# Reading the interface between a minibinder and a sigma subunit

The starting design is a 94-residue helical minibinder that lays its third helix along the target, with its second helix supporting one side. The target is an RNA polymerase sigma subunit from Paenibacillus.

Target sequence: MGAVKVDIAEDSRKYTQSYALNTSKGVEKLLRDRHKIAARRFAGDYAASDIILDLNEAIDRAKLSRRQAEAVTYLYGCDLTQADAAIEMDVTQQAVAKFNAEACRKIARVFRDWDYGEVTVEMTGGDNADG

Starting design: SEEERREFEEFLAEAKRIIEELLERIRKLLADPDLTEVFRKWIKQLVEELREIQRLAAQDDVALNDKLKRMLEVTMGNVEFFEVFHKRIKEASQ

In silico complex, binder last:
């Protein structure tokens, strides 16, 4: 099987990414990075697979409101900006930001209830692989 | 090479199975009459992506192996993501 061409590259440098899953910011970072983490499954990284499974379960347990779930879906499923998600939802960009922040907080609450804190995932890339 | 050709043929066989499974999962999502038109539009685009993968796979061109794997991986991930949130949205509307 050949190398995955997405944002994950095989090179000589490795670095770690940290996700403070008991915080809204850490959950948001995990949601943004989920494709990179999920793709490590093709490299046999069972820890990365477990993080993705836990994310999906945490979302289910978070009991997001309809608008919160819609916002997260547009932002991270459809890969829309907040401005574009606002257009699709017929709300203001400020409302999308609020729904996203509330969703990430609820998901972080689930991780906190599970006694999760900071998790790390080993990544590959150059000095600034995503920048 | 013969090794590249064999790998590609193995991938194509597995991709056919995966695409049929993904199409059935998408049909289940689209069967929900309460789906918003915006989500329906995005979910229908997943069908178009799967059909494009099928069309490219039919060219039987080993050079497309990496492109097809990436297209399929992205589409699989998006189907799974929409399923998780579709469940949540349905439950939140109860």
């Amino acid at each position: 099987m050949g190398a995955v061409k997405v944002d994950i590259a095989e090179d000589s440098r490795k670095y770690t990414q940290s996700y403070a899953l008991n915080t809204s910011k850490g959950v948001e970072k995990l949601l943004r990075d989920r494709h990179k983490i999920a793709a490590r499954r093709f490299a046999g990284d069972y820890a990365a697979s477990d993080i993705i499974l836990d994310l999906n379960e945490a979302i289910d347990r978070a009991k997001l409101s309809r608008r919160q779930a819609e916002a997260v879906t547009y932002l991270y499923g459809c890969d829309l900006t907040q401005a574009d998600a606002a257009i699709e939802m017929d709300v203001t960009q400020q409302a999308v930001a609020k729904f996203n922040a509330e969703a990430c907080r609820k998901i972080a609450r689930v991780f906190r209830d599970w006694d999760y804190g900071e998790v790390t995932v080993e990544m590959t890339g150059g000095d600034n692989a995503d920048g | 090479s013969e090794e590249e050709r064999r790998e590609f043929e193995e991938f194509l066989a597995e991709a056919k199975r995966i695409i049929e499974e993904l199409l059935e999962r998408i049909r289940k999502l689209l069967a929900d009459p309460d789906l918003t038109e915006v989500f329906r539009k995005w979910i229908k685009q997943l069908v178009e992506e799967l059909r494009e993968i099928q069309r490219l796979a039919a060219q039987d061109d080993v050079a497309l192996n990496d492109k097809l794997k990436r297209m399929l991986e992205v589409t699989m991930g998006n189907v799974e993501f929409f399923e998780v949130f579709h469940k949540r949205i349905k439950e939140a509307s109860q």

On binder helix 3, F81, F82, V84, F85 and I89 cover a largely nonpolar patch that includes target I59, A69, V72, T73 and Y76. Earlier in that helix, E73 meets target A39 and F42. From helix 2, V38, F39 and W42 reach the surface around target Y74 and C78.

All structures and binding outcomes here come from computation, not measurement. Each mutant is made from and compared with the template, the best design up to that point.

## The central patch and its rim

Problem 1. What follows from F82V, which shortens a side chain on helix 3?

Solution. The change is predicted to diminish binding. F82 rests against target T73 and C78, whereas valine finds no lasting partner, probably because it is too short. Binder V38, F39 and F85 also lose contacts. The starting design remains the template.

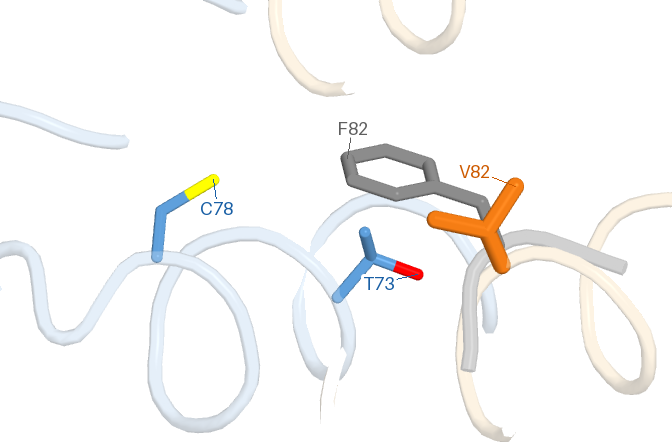
F82V beside target T73 and C78, with the old side chain gray, the new one orange and target residues blue. These views use one predicted model apiece and draw its polar contacts as dashes; the text goes by what most predictions agree on, which may be fewer bonds.

Problem 2. How does R88I, which removes a positive charge from helix 3, fare?

Solution. Predicted binding stays about the same. R88 hydrogen-bonds to the backbone of target L64 but lies near the similarly charged target K63. Isoleucine instead touches target I59 and A69, and the binder shifts its seat. Gains and losses may cancel, and R88 stays.

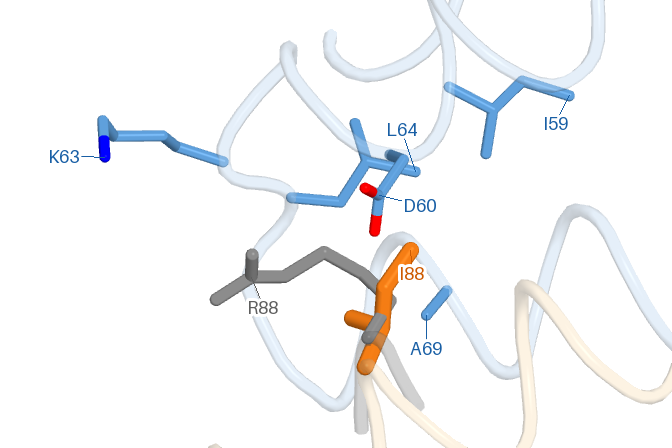
R88I with target I59, D60, K63, L64 and A69.

Problem 3. What is the effect of E7D+F81M, on helices 1 and 3?

Solution. This mutant is predicted to diminish binding and is set aside. Position 7 has no stable contact with the target in either form. M81 keeps the ring's contacts with target R34 and Y76 but misses target G77, while binder F82 loses target C78. F81M is the likelier cause, although neither change is tested alone.

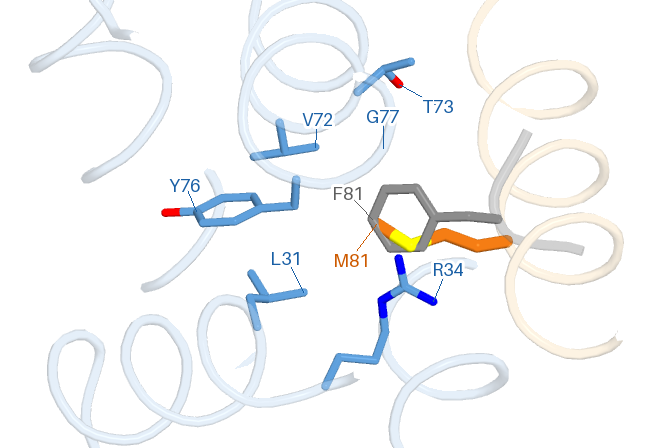
F81M among target residues including R34, Y76 and G77.

Problem 4. What does F85L, a swap of aromatic for aliphatic on helix 3, do?

Solution. A large boost in binding is predicted, and F85L enters the template. Leucine meets the same target residues as phenylalanine: I59, A69, V72 and T73. Elsewhere, binder F81 gains target I59 and binder K69 gains target F42. The unchanged partners at 85 do not explain the gain, but a smaller side chain may let the helix settle more comfortably.

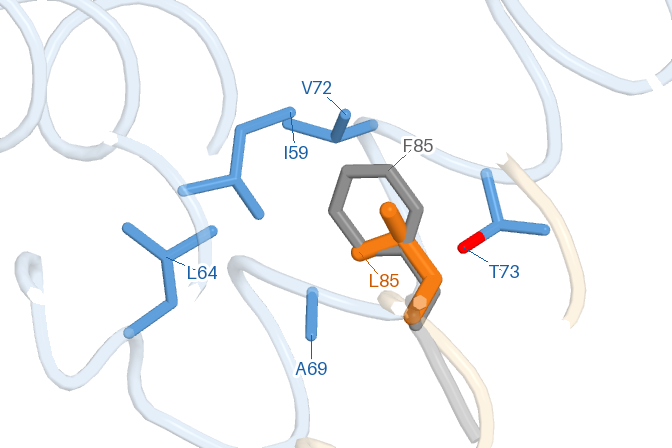
F85L with target I59, L64, A69, V72 and T73.

Problem 5. One helical turn farther on, what comes of I89M?

Solution. Binding is predicted to diminish, so I89 stays. Methionine still touches target A69 and E70, and a backbone hydrogen bond to target R66 appears. However, the binder shifts and its R88 loses both packing and a hydrogen bond with target L64. Compact, branched isoleucine may seat this end of the helix better.

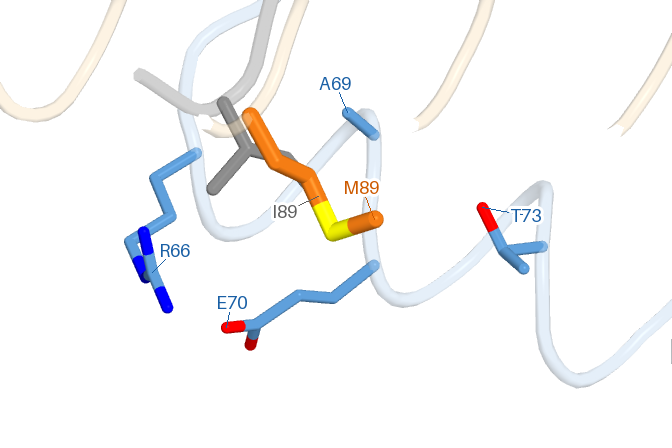
I89M near target R66, A69, E70 and T73.

## The surface around target R41 and F42

Problem 6. How does the design respond to E73W, earlier in helix 3?

Solution. The prediction hardly moves, and the change is dropped. In this template, E73 lies against target A38, A39, R41 and F42, forming a salt bridge with R41 and a hydrogen bond to the F42 backbone. Tryptophan retains only packing with R41 and F42. Its broad ring may offset the lost polar bonds.

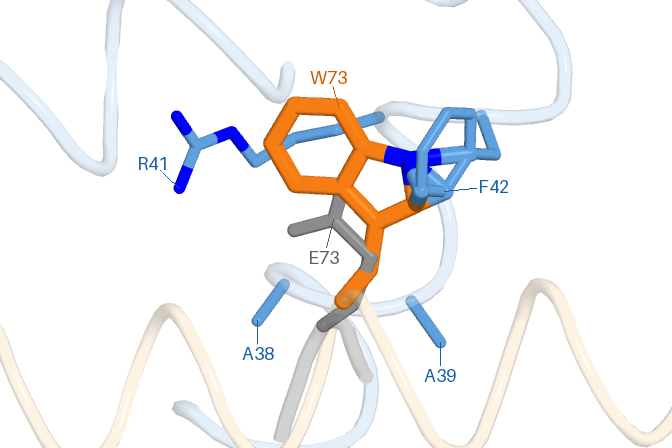
E73W beside target A38, A39, R41 and F42.

Problem 7. What happens when E80F replaces another helix 3 glutamate with a ring?

Solution. It is predicted to diminish binding sharply, and E80 stays. The salt bridge to target R41 disappears, and phenylalanine only grazes target N56. Binder E73 also loses its hydrogen bond to target F42. A bulky nonpolar group seems poorly suited to this polar spot.

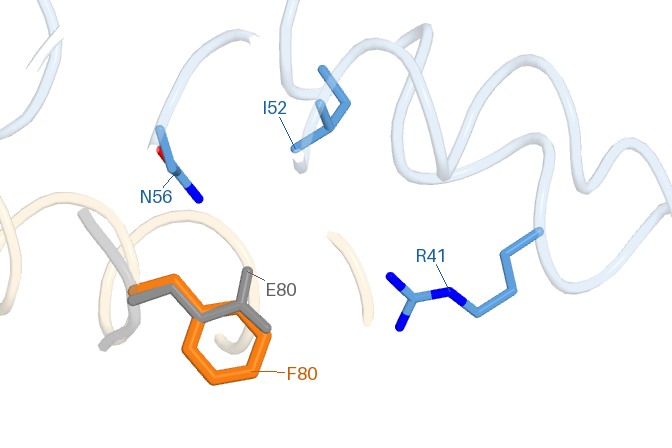
E80F with target R41, I52 and N56.

## The helix 2 flank and the neighboring patch

Problem 8. What do the helix 2 changes F39V+W42R do together?

Solution. The pair is predicted to boost binding, and both join the template. V39 keeps target Y74 while giving up target T73. R42 touches target C78 as tryptophan does, and adds a hydrogen bond to the backbone of target G77. Binder T36 now hydrogen-bonds to target Y74, and binder V38 reaches target C78 and L80. Shedding the large rings may let this flank fit more closely, but the credit cannot be divided.

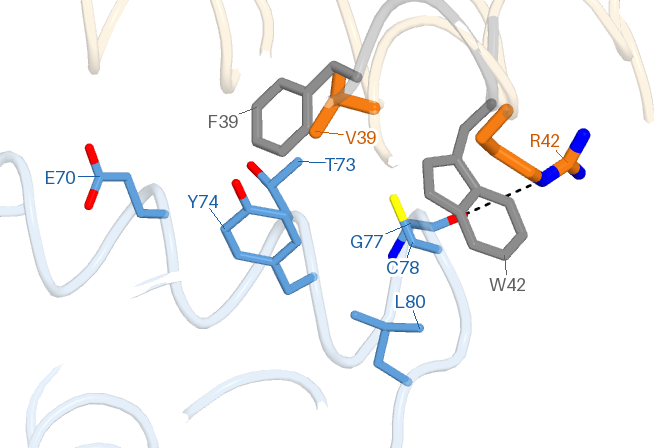
F39V+W42R near target T73, Y74, G77, C78 and L80.

Problem 9. Back on helix 3, how does F81Y+L85D compare?

Solution. Predicted binding is greatly diminished, and neither change is kept. F81 spans target L31, R34, I59, V72, Y76 and G77, but tyrosine holds only R34 and G77. D85 merely brushes target I59 and T73, losing target A69 and V72. Burying a carboxylate in a nonpolar site is costly, which makes L85D a plausible cause, though the tyrosine hydroxyl may contribute.

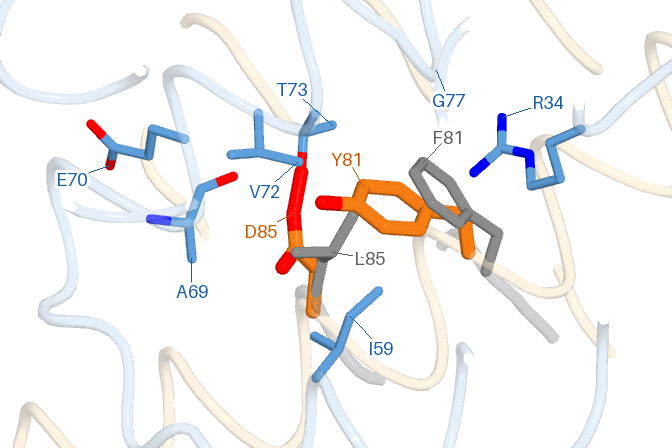
F81Y+L85D with target R34, I59, A69, V72, T73 and G77.

## Along helix 3, from target F42 to D60

Problem 10. Does R70K, which preserves a positive charge, alter anything?

Solution. Binding is expected to be much the same. Either side chain leans on target A39, so arginine's guanidinium group appears to have no special role here. The template keeps R70.

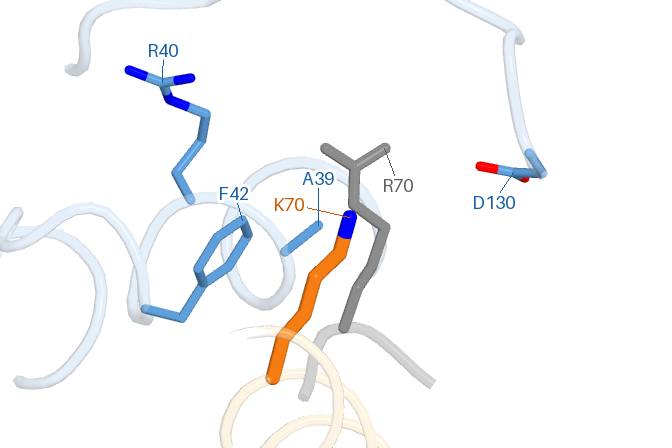
R70K near target A39, R40, F42 and D130.

Problem 11. What results when E73G removes a side chain entirely?

Solution. The change is predicted to boost binding and is carried forward. Glycine gives up the salt bridge to target R41 and only skims target A38 and F42. Binder M76 gains target F42, while binder N78 loses target H35 and binder L85 loses target T73. These contacts do not readily explain the gain, though less bulk may ease the fit against the target.

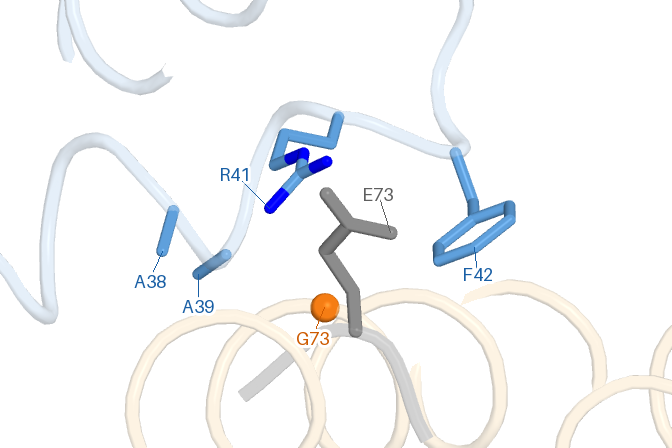
E73G beside target A38, A39, R41 and F42.

Problem 12. Where does F82M+V84N leave the design?

Solution. It comes out about level in predicted binding and is not adopted. M82 keeps target T73 and G77 but loses target C78, suggesting that methionine has reach that valine lacks. N84 trades contact with target I59 and D60 for a hydrogen bond to the backbone of target N56. Target D60 loses both its salt bridge with binder K87 and its like-charged neighbor, binder E91. Opposing effects could be hidden here.

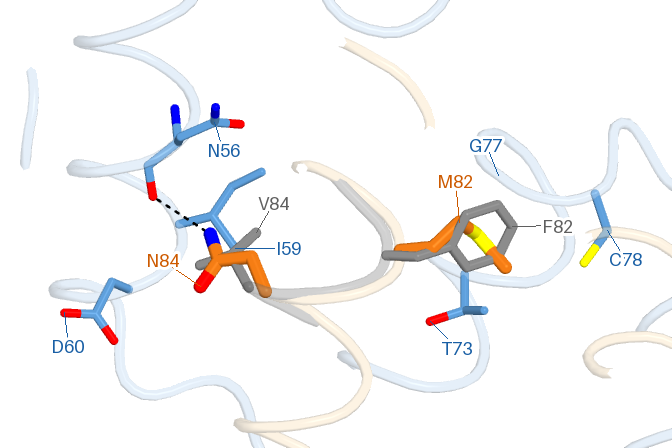
F82M+V84N with target N56, I59, D60, T73, G77 and C78.

Problem 13. What does the larger side chain of L72F bring?

Solution. No appreciable difference in binding is predicted. Leucine and phenylalanine both meet target F42, and in the mutant binder I18 loses touch with that ring. The extra bulk finds no new partner, and L72 stays.

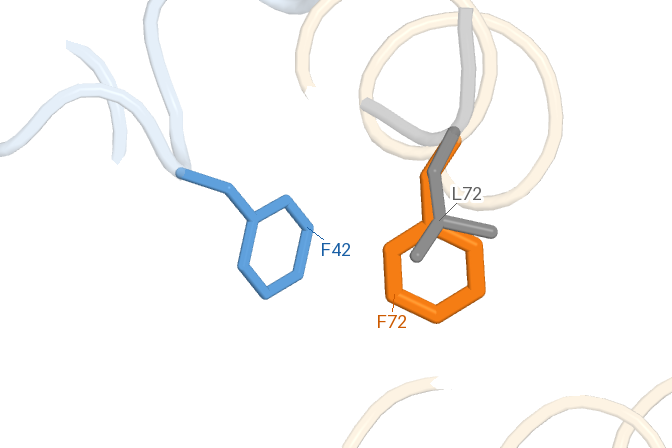
L72F next to target F42.

Problem 14. How does E80Q, acid to amide, turn out?

Solution. Computed binding holds steady, and the template keeps E80. Glutamate forms a salt bridge with target R41 and a hydrogen bond with target N56, while glutamine lightly touches target I52 and N56. The bridge thus looks dispensable in this template. The penalty for E80F may owe more to the ring than to the missing charge.

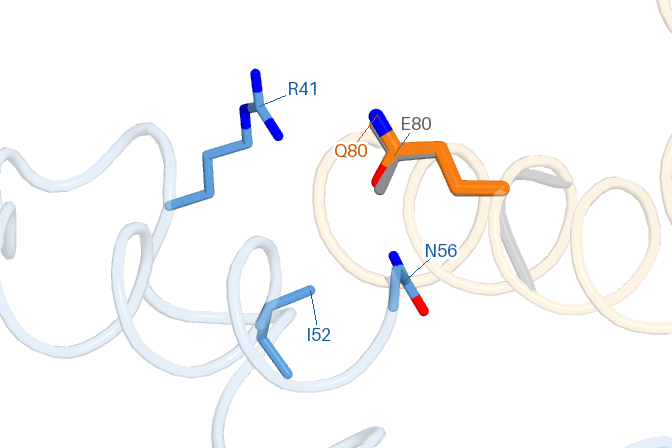
E80Q with target R41, I52 and N56.

Problem 15. What happens when G77W puts the largest side chain in place of a binder glycine?

Solution. Predicted binding is essentially unchanged, so glycine stays. Binder G77 makes only glancing contact with target R34 and R41. Tryptophan spreads across target R34, A38, I52, L55 and N56, and hydrogen-bonds to the I52 backbone. Meanwhile binder F81 loses target L31 and R34, so the new packing may come at a neighbor's expense.

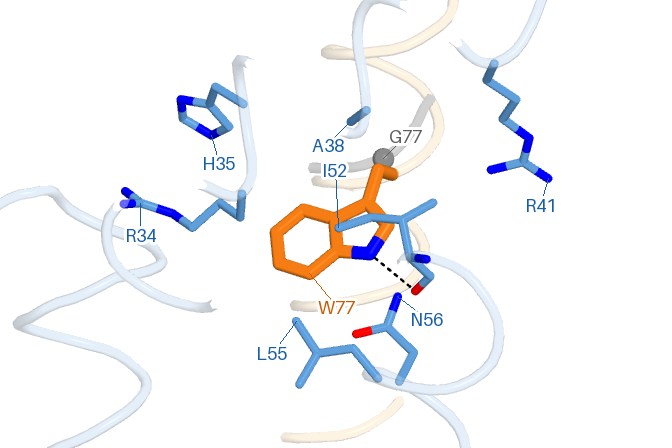
Binder G77W among target R34, A38, I52, L55 and N56.

## The edges near target L64 and F42

Problem 16. How does R88I behave in the current template?

Solution. Again it leaves predicted binding about where it is, and it is not kept. Isoleucine nestles against target I59, L64 and A69, giving up the hydrogen bond to the L64 backbone. That loss may be balanced by the new packing and by relief of repulsion from target K63.

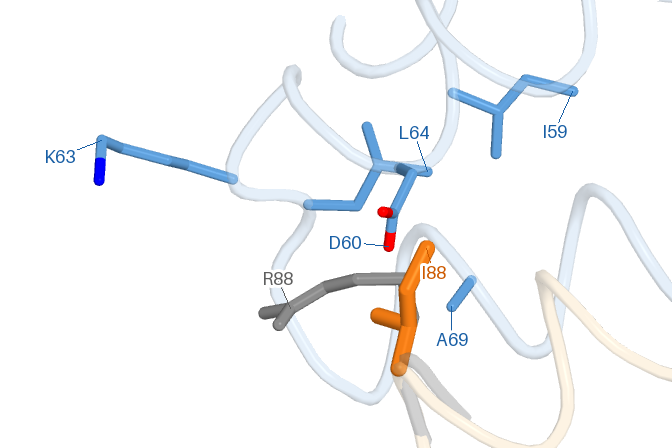
R88I beside target I59, D60, K63, L64 and A69.

Problem 17. What is the result of K67A+R88T, which removes two positive charges from helix 3?

Solution. The pair is predicted to neither boost nor diminish binding, and the template stands. A67 lacks lysine's faint contact with target D130. T88 leaves target K63 and loses the hydrogen bond, but touches target L64 and A69. Binder V84 picks up target N56.

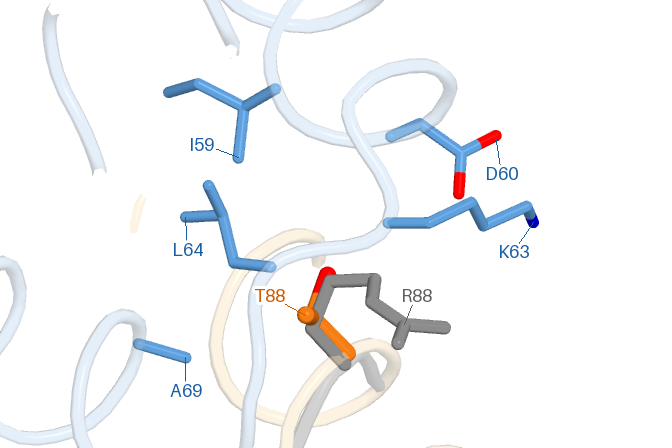
R88T with target I59, D60, K63, L64 and A69.

Problem 18. What does adding a methyl group through G73A do?

Solution. Modelled binding is comparable, and G73 stays. Alanine sits against target A39 and F42, where glycine only skims the surface, but binder V74 loses target H35 and binder M76 loses target F42. Alongside the glutamate and tryptophan results, this suggests that small size matters more at 73 than glycine itself.

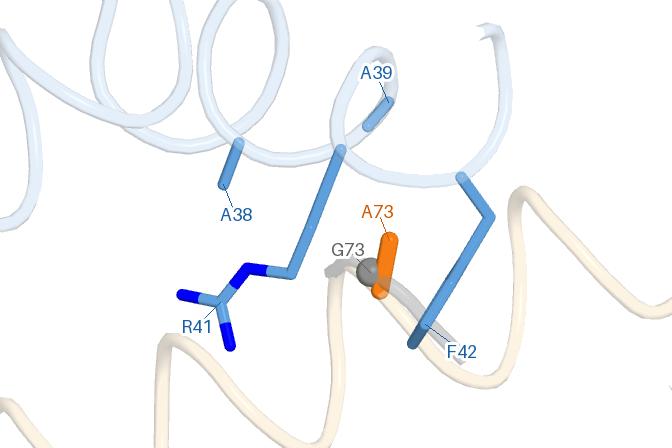
G73A near target A38, A39, R41 and F42.

Problem 19. How does R88T fare by itself?

Solution. It makes little difference to predicted binding and is not taken up. Threonine again exchanges arginine's hydrogen bond and proximity to target K63 for packing with target L64 and A69, and binder V84 gains target N56. By comparison with the paired mutant, K67A also appears neutral.

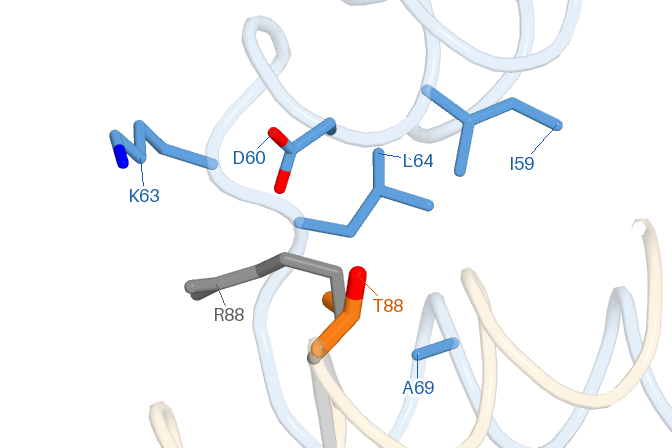
R88T beside target I59, D60, K63, L64 and A69.

## The interface as a whole

The best design overall carries F39V+W42R+E73G+F85L and is predicted to bind far better than the start.

Final sequence: SEEERREFEEFLAEAKRIIEELLERIRKLLADPDLTEVVRKRIKQLVEELREIQRLAAQDDVALNDKLKRMLGVTMGNVEFFEVLHKRIKEASQ

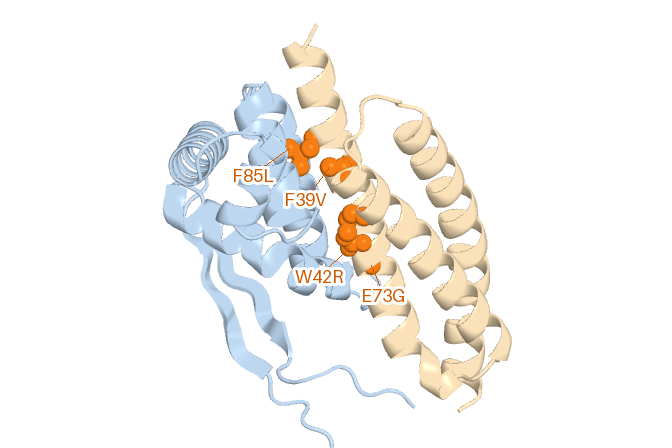
The whole final complex, with the target pale blue, the binder pale orange and side chains that differ from the start as orange spheres.

The predictions favor a nonpolar face on binder helix 3, sized to the patch around target I59, A69, V72 and T73. That means leucine over phenylalanine at 85, isoleucine over methionine at 89, probably phenylalanine at 81, and a side chain with reach at 82, either phenylalanine or perhaps methionine. On helix 2, they favor V39 and R42 as a pair, facing target Y74, G77 and C78.

Near target R41 and F42, they favor glycine or alanine at binder position 73 and a polar residue, glutamate or glutamine, at 80. Binder positions 67, 70, 72, 77 and 88 tolerate the changes tried without a predicted gain, even where contacts are added.

The choices to avoid are valine at 82, a bulky nonpolar ring at 80 and, on the evidence of paired changes, replacing F81 or putting a negative charge at 85.